Substitutions in a nanobody directed at a LuxR-type protein

The target is an HTH luxR-type domain-containing protein from Alphaproteobacteria.

Target sequence: MSSTHRLTVACLDALGGAGFAPALEALAEATGARQLMVFEIGATGARCLMSRNYAAPGMAEILAAEYLNGWFRRDPLLPALRRLAPGRRRVLRVRPDTAGMAADYRRIFFDAPGLAGKTAVLCAGTGRRLIVNLYEAEDGAIDADLADLLALLVARHFEAAPVDRYAALSGLSARERDVCLGILAGQTADAIAHDMGLSAATVTTYRKRAYLKLGLTSRSALFALCRAGD

Starting nanobody, numbered sequentially along the chain: QVQLVESGGGLVQPGGSLRLSCAASGFTFSDYIMYWVRQPPGKGLEWVSGITSDGNKQIYADSVEGRFTIIRDNDKKMVYLQMTSLKTEDTAVYYCAKGFYKPGGDPSGYEGQGTQVTVSS

A model of the two together, with the target as the first chain:
């Protein structure tokens, strides 16, 4: 109880900033989830806003990339998400055999990564629709009220931050993206390190990796990149 | 029956290069994400790299990024791992896999026998 309370407070304190993702990932892990995925679904496409697999750190990013490469159109939750009234959330449990899920979708996104099912929260905001997914490795229920709370924190966070910043950074690892978000929020390396529970040297390492992946040589180039998506 | 056959391992000095191959059969290869995992001596399995079904996105573990490249050829049903700037800590049995990974787990659940890479001066 006290760890869930502390993690919720940490998410609230960090809304819109660099510290949110690690705090939310810790809260999602505390639910018992094996994997966290947050997708935004638009009229013609999808974006991955957050991804984390607690057993295999790189797996969530590759699965998210596969999902965004057309498989999101086969997601059985899309009709329910599109019908959801603005301002509402809906918690759903999804099992591969009970959801009417296509066999190839099930094999790629559940069987191959060893995921037995998920608790999903559909979120309809003003002009933005999210699916917050908490995946289960074994038979076991994730608390629906905690899943709903987690999804509310996600929705509030992305209302506080421009969507285009996340789109420009979609090719980065979670750590690299969080460092860049801190830089874009005007935080020093020390402040980012404090918020992320890392050393300043480690933050510098992630920044260098991020800049290499993005083809950038300066902070001003990072700001220009994220404004250009506007 | 799913089969994955790894090859291309061997003994190499630090700083050297190797290219691992994985031949796949018994499933629709182009529908699957493919992975490389490894088991260092006396340790559990570690994820190394993954590649999307169309080959357009690759992800690497931090310890190998910039040194290793994963490639797939869907027509030939092959996955490759090009390794450069090899270090002694890269010594392991390397396995390819079509999506299953269990950290710290026993490699007996993988389809192939793996291929040994030994980096030693």
């Amino acid at each position: 109880m006290s760890s869930t309370h502390r993690l919720t407070v940490a998410c609230l304190d960090a809304l819109g900033g660099a510290g949110f993702a690690p705090a939310l990932e810790a809260l999602a892990e505390a639910t018992g989830a094996r994997q966290l995925m947050v997708f935004e679904i638009g009229a013609t496409g999808a974006r991955c806003l957050m991804s984390r697999n607690y057993a295999a750190p790189g797996m969530a990013e590759i699965l998210a990339a596969e999902y965004l490469n057309g498989w999101f159109r086969r997601d059985p939750l899309l009709p329910a998400l599109r019908r959801l009234a603005p301002g509402r959330r809906r918690v759903l449990r999804v099992r591969p055999d009970t959801a009417g899920m296509a066999a190839d979708y099930r094999r790629i996104f559940f069987d191959a990564p060893g995921l037995a099912g998920k608790t999903a929260v559909l979120c309809a905001g003003t002009g933005r629709r999210l699916i917050v997914n908490l995946y289960e490795a074994e038979d076991g229920a994730i608390d629906a009220d905690l899943a709903d709370l987690l999804a509310l924190l996600v929705a509030r966070h992305f209302e506080a931050a421009p969507v285009d910043r996340y789109a420009a950074l979609s090719g980065l690892s979670a750590r690299e993206r969080d460092v860049c978000l801190g830089i874009l929020a005007g935080q020093t390396a020390d402040a980012i390190a404090h918020d992320m529970g890392l050393s300043a040297a480690t933050v510098t390492t992630y920044r260098k990796r991020a800049y290499l992946k993005l083809g950038l040589t300066s902070r001003s180039a990072l700001f220009a990149l994220c404004r250009a998506g506007d | 029956q799913v089969q994955l056959v790894e090859s291309g391992g061997g003994l190499v000095q630090p700083g050297g290069s190797l290219r691992l191959s994985c031949a796949a059969s018994g499933f629709t290869f182009s529908d699957y994400i493919m992975y490389w995992v490894r088991q260092p001596p006396g340790k559990g399995l570690e994820w190394v790299s993954g590649i999307t079904s169309d080959g357009n996105k690759q992800i690497y573990a931090d310890s190998v990024e910039g040194r290793f490249t994963i490639i797939r050829d869907n027509d030939k049903k092959m996955v490759y791992l090009q390794m450069t700037s090899l270090k002694t800590e890269d010594t392991a049995v390397y396995y390819c896999a079509k999506g299953f990974y269990k950290p710290g787990g026993d490699p007996s659940g993988y389809e192939g026998q793996g291929t040994q890479v030994t980096v030693s001066s």

All structures and changes in binding described here come from computation, not from experiment.

1. The first trial substitutes Y35F in the binder, and predicted affinity increases. Phenylalanine lies against target M59 and I62 as tyrosine did, so the gain may come from removing a polar hydroxyl from nonpolar surroundings. Binder W47 and Y101 also gain contact with target P57, the latter hydrogen bonding to its backbone. Y35F is carried forward.

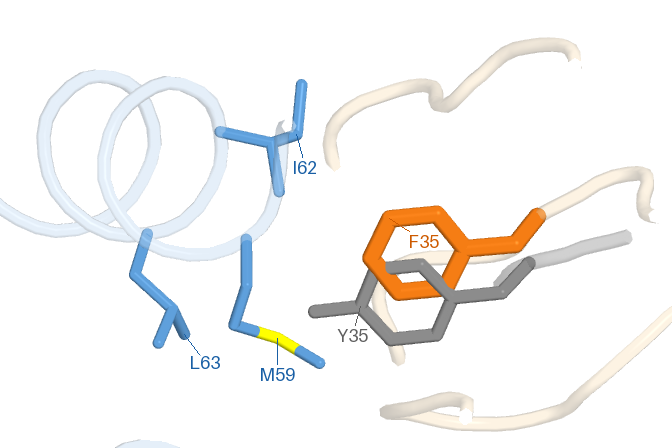
Y35F with target M59, I62 and L63, showing the old side chain in gray, the new one in orange and target residues in blue. Each close-up shows one of several predicted models, with close polar atoms joined by dashes; some don't hold up in repeat predictions, and the text doesn't count them.

2. With I59L, computed binding goes down sharply. The binder's isoleucine rests on target E61 and I62, whereas the leucine variant cannot be placed reliably on the target. The two side chains are similar in size and hydrophobicity, so their different branching may matter.

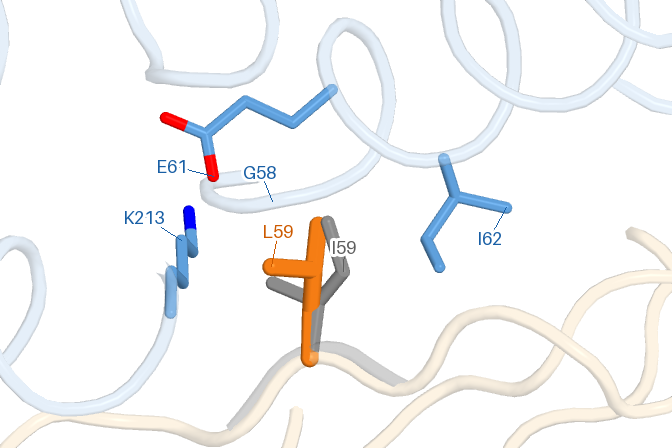
I59L with target G58, E61, I62 and K213, the binders superposed.

3. I51E is predicted to weaken binding greatly. Binder I51 only grazes target I62, yet glutamate leaves the binding orientation uncertain. So slight a contact does not explain the loss; the isoleucine may instead support the nanobody's own fold.

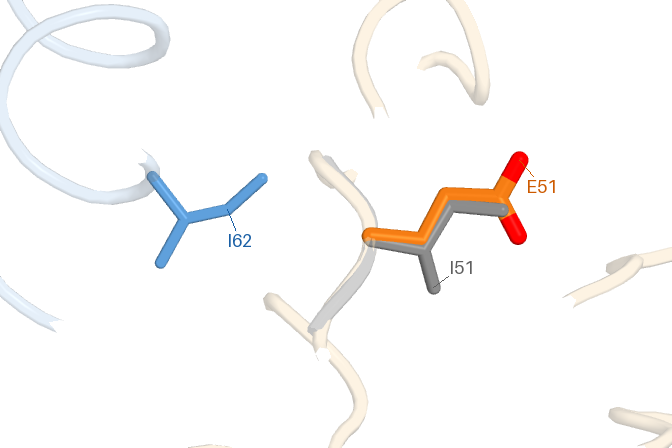
I51E with target I62, the binders superposed.

4. Predicted affinity decreases steeply with F35R. Where phenylalanine lay against target M59 and I62, arginine hardly reaches M59, suggesting that a charged group suits this hydrophobic patch poorly. The binder shifts: its K57 leaves target A65, its F100 stops packing against target A112, and its Y101 loses the hydrogen bond to target P57.

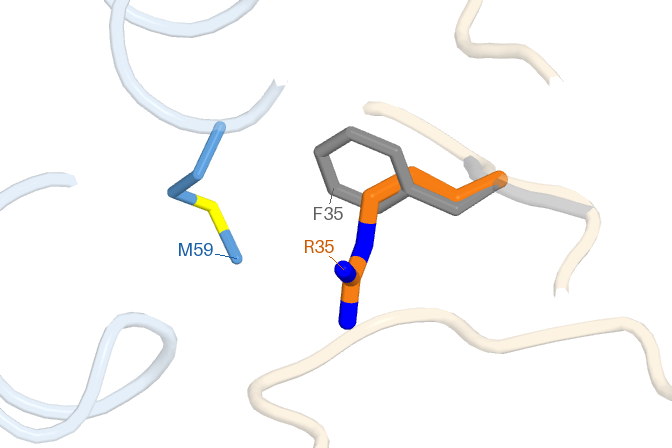
F35R with target M59, the binders superposed.

5. Y101V brings a large decrease in predicted affinity. The tyrosine contacts target A56, P57 and M59 and hydrogen bonds to the P57 backbone, while the valine variant has no dependable placement. Valine probably falls short for lack of both reach and a hydroxyl.

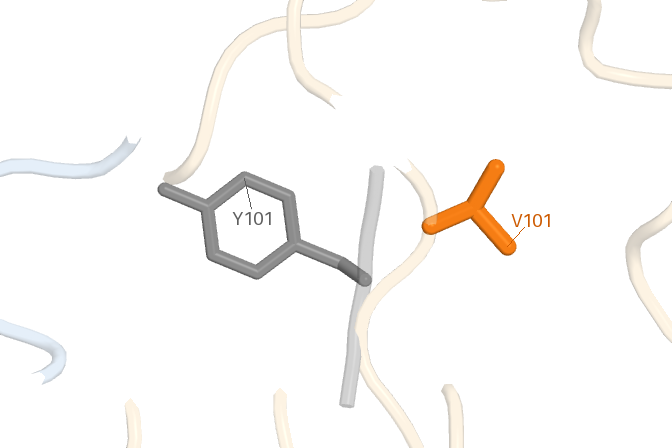
Y101V with the binders superposed and no target residue near enough to draw.

6. I59R is predicted to strengthen binding greatly. Arginine keeps isoleucine's contacts with target E61 and I62, adds G58 and forms a salt bridge with E61. This charge pairing, unavailable to isoleucine or leucine, plausibly outweighs repulsion from nearby target K213. Elsewhere, binder W47 trades target P57 for A56 and M59, binder F35 leaves target I62, and binder Y101 exchanges its hydrogen bond to target P57 for a backbone bond with A112. I59R joins Y35F in the best design so far.

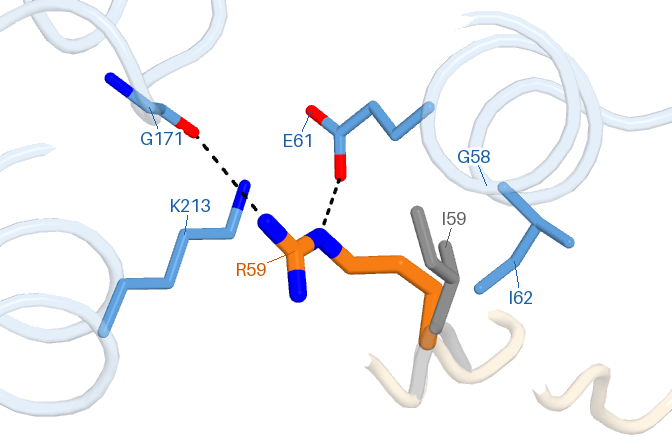
I59R with target G58, E61, I62, G171 and K213, the binders superposed.

7. With G99R, computed binding goes up. Glycine only skims target A112 and P113, whereas arginine packs against A112, perhaps filling unused space. The backbone of binder D31 gains a hydrogen bond to target R107, and binder F35 and F100 reach target A112 and A56, respectively. In exchange, F100 stops packing against A112, and binder Y101 loses target M59 and its backbone bond to A112. G99R is carried forward.

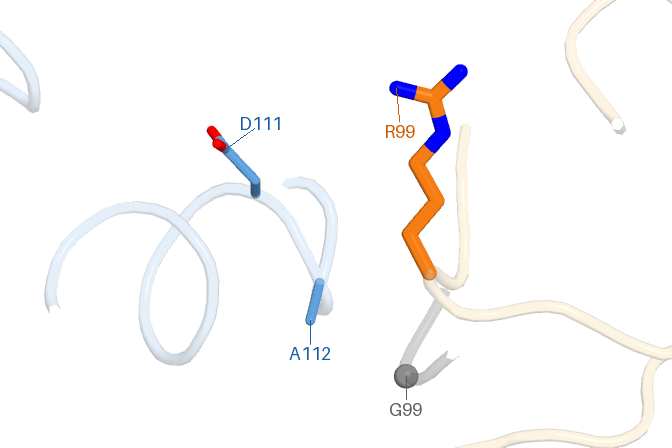
G99R with target D111 and A112.

8. I33E sends computed binding far down. Isoleucine sits against target I62 and E66, where a glutamate would probably be repelled by the negative charge of E66. The binder adopts a different orientation, with its E33 touching target P57 and forming a salt bridge to target R52, but the new pairing does not compensate.

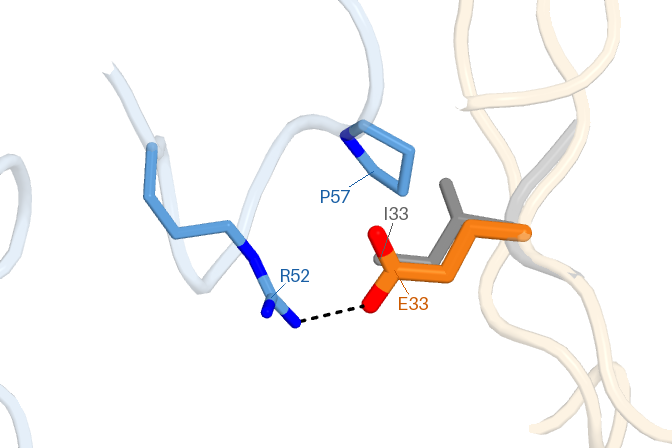
I33E with target R52 and P57, the binders superposed.

9. For I51Y, predicted affinity decreases markedly. Isoleucine's marginal contact with target I62 gives way to a complex that cannot be modelled with confidence. Since an aromatic and an acidic replacement both fare badly, the position may need a compact aliphatic side chain for structural reasons.

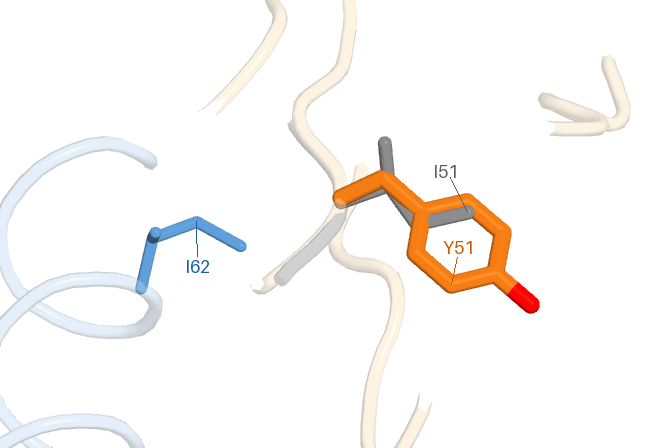
I51Y with target I62, the binders superposed.

10. D31Y leaves predicted affinity essentially unchanged. Both residues hydrogen bond to target R107 through their backbone, which probably makes the side chain unimportant. The best design so far retains D31.

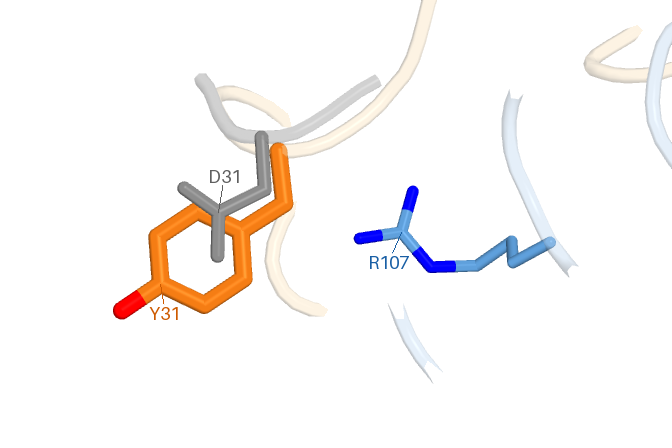
D31Y with target R107.

11. Computed binding holds about level with D31N, which is not adopted. The backbone hydrogen bond to target R107 persists without aspartate's negative charge, so attraction between the two side chains appears to contribute little.

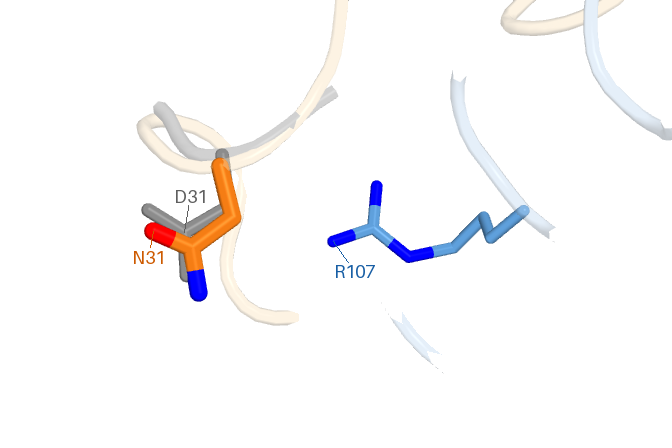
D31N with target R107.

12. The reversion R59I is predicted to weaken binding substantially. Isoleucine still touches target G58 and I62 but loses both the packing and the salt bridge with E61. Binder D31 also loses its bond to target R107, and binder W47 its contact with target M59. This supports the inference that charge pairing gives arginine its advantage here.

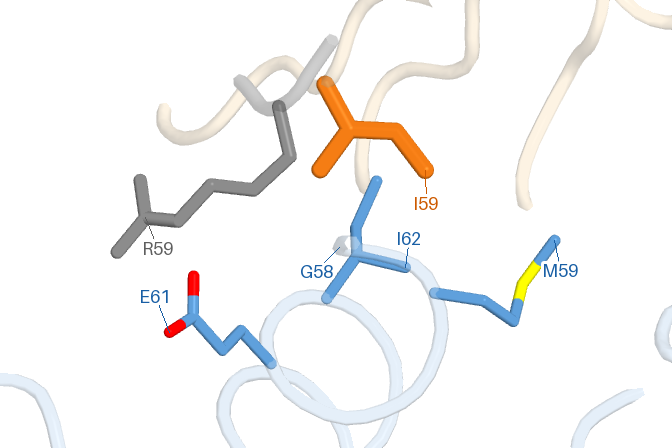
R59I with target G58, M59, E61 and I62.

13. With R99M, computed binding goes down a long way. Arginine's packing against target A112 is reduced to methionine's glancing contact with D111 and A112, and binder F100 loses target A56. A long side chain alone seems insufficient. Positive charge near target D111 may help, although no salt bridge is modelled.

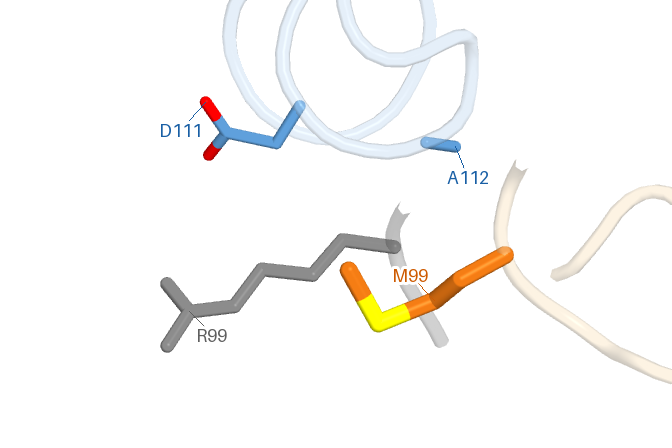
R99M with target D111 and A112.

14. Predicted affinity decreases sharply with K98S. Lysine and serine alike only brush target A112, so direct contact does not explain the result. Binder Y32 takes over from D31 in hydrogen bonding to target R107, and binder F100 leaves target A56, suggesting that the lysine helps position the binding loops.

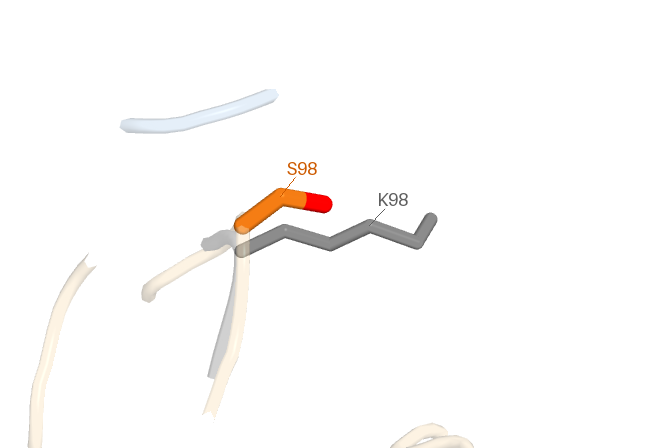
K98S, with no target residue near enough to draw.

15. T52D is predicted to weaken binding severely. Threonine lies against target I62, whereas aspartate leaves that contact and sits against target E66. Repulsion between the carboxylates, together with the lost packing, probably outweighs a new contact between binder P103 and target R34.

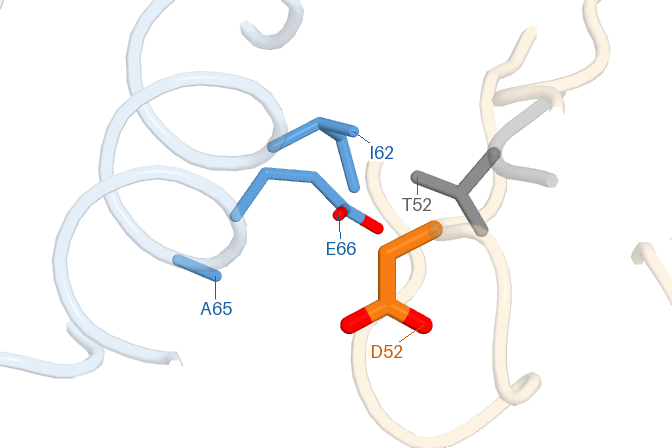
T52D with target I62, A65 and E66.

16. D31R makes no appreciable difference to computed binding and is not kept. Even with the charge reversed, the backbone hydrogen bond to target R107 remains, consistent with a contact that depends little on the side chain.

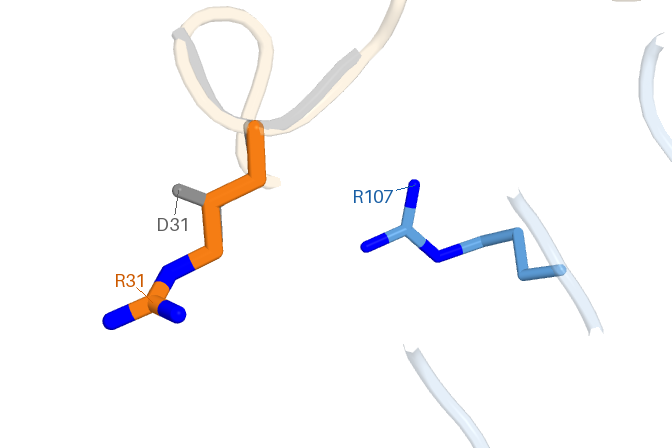
D31R with target R107.

17. With I33K, predicted affinity decreases greatly. Isoleucine contacts target I62 and E66, but the lysine variant finds no reliable orientation, although its charge could in principle complement E66. As both charges fare badly here, the loss of nonpolar packing is a likelier common cause than repulsion.

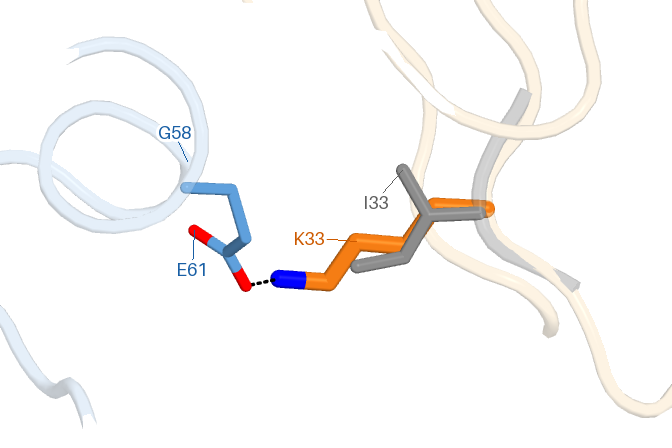
I33K with target G58 and E61, the binders superposed.

The best design overall comes from trial 7 and combines Y35F, I59R and G99R. Its predicted affinity is far higher than that of the starting nanobody, and its interface is modelled with confidence.

Final sequence: QVQLVESGGGLVQPGGSLRLSCAASGFTFSDYIMFWVRQPPGKGLEWVSGITSDGNKQRYADSVEGRFTIIRDNDKKMVYLQMTSLKTEDTAVYYCAKRFYKPGGDPSGYEGQGTQVTVSS

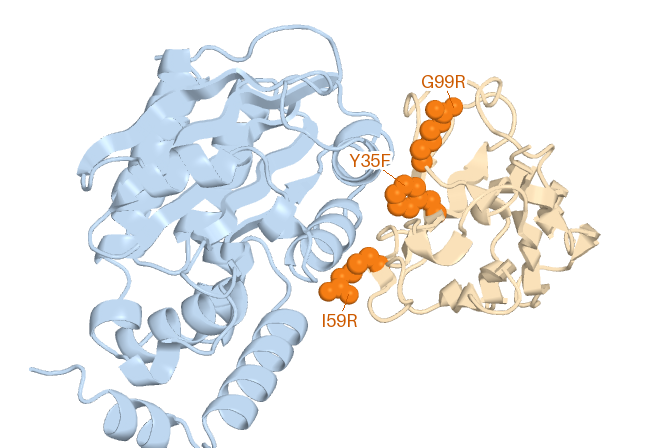
The whole final complex, with the target in pale blue, the binder in pale orange and the side chains introduced by Y35F, I59R and G99R as orange spheres.

The predictions favor a binder that covers the target stretch from A55 to N69 and also reaches target R107 and A112. Nonpolar and aromatic side chains suit the center: binder I33 meets target I62 and E66, binder F35 meets target M59 and A112, and binder W47 spans target A56 to M59. Binder F100 lies against target A56 and M59 and pairs its backbone with that of A112. Binder S53 and D54 add hydrogen bonds to target E66 and N69, respectively, though like W47 and F100 they are untested by substitution.

Arginine is favored at binder position 59, where it pairs with target E61, and at position 99, beside target A112. The predictions also favor keeping binder I51 and K98 despite their minimal contact, and tyrosine over valine at position 101, at least before the arginines are added. Binder position 31 engages through its backbone and tolerates every side chain tried. The changes to avoid are a charge of either sign at binder position 33, arginine at 35 against the hydrophobic patch, and an acidic residue at 52 next to target E66.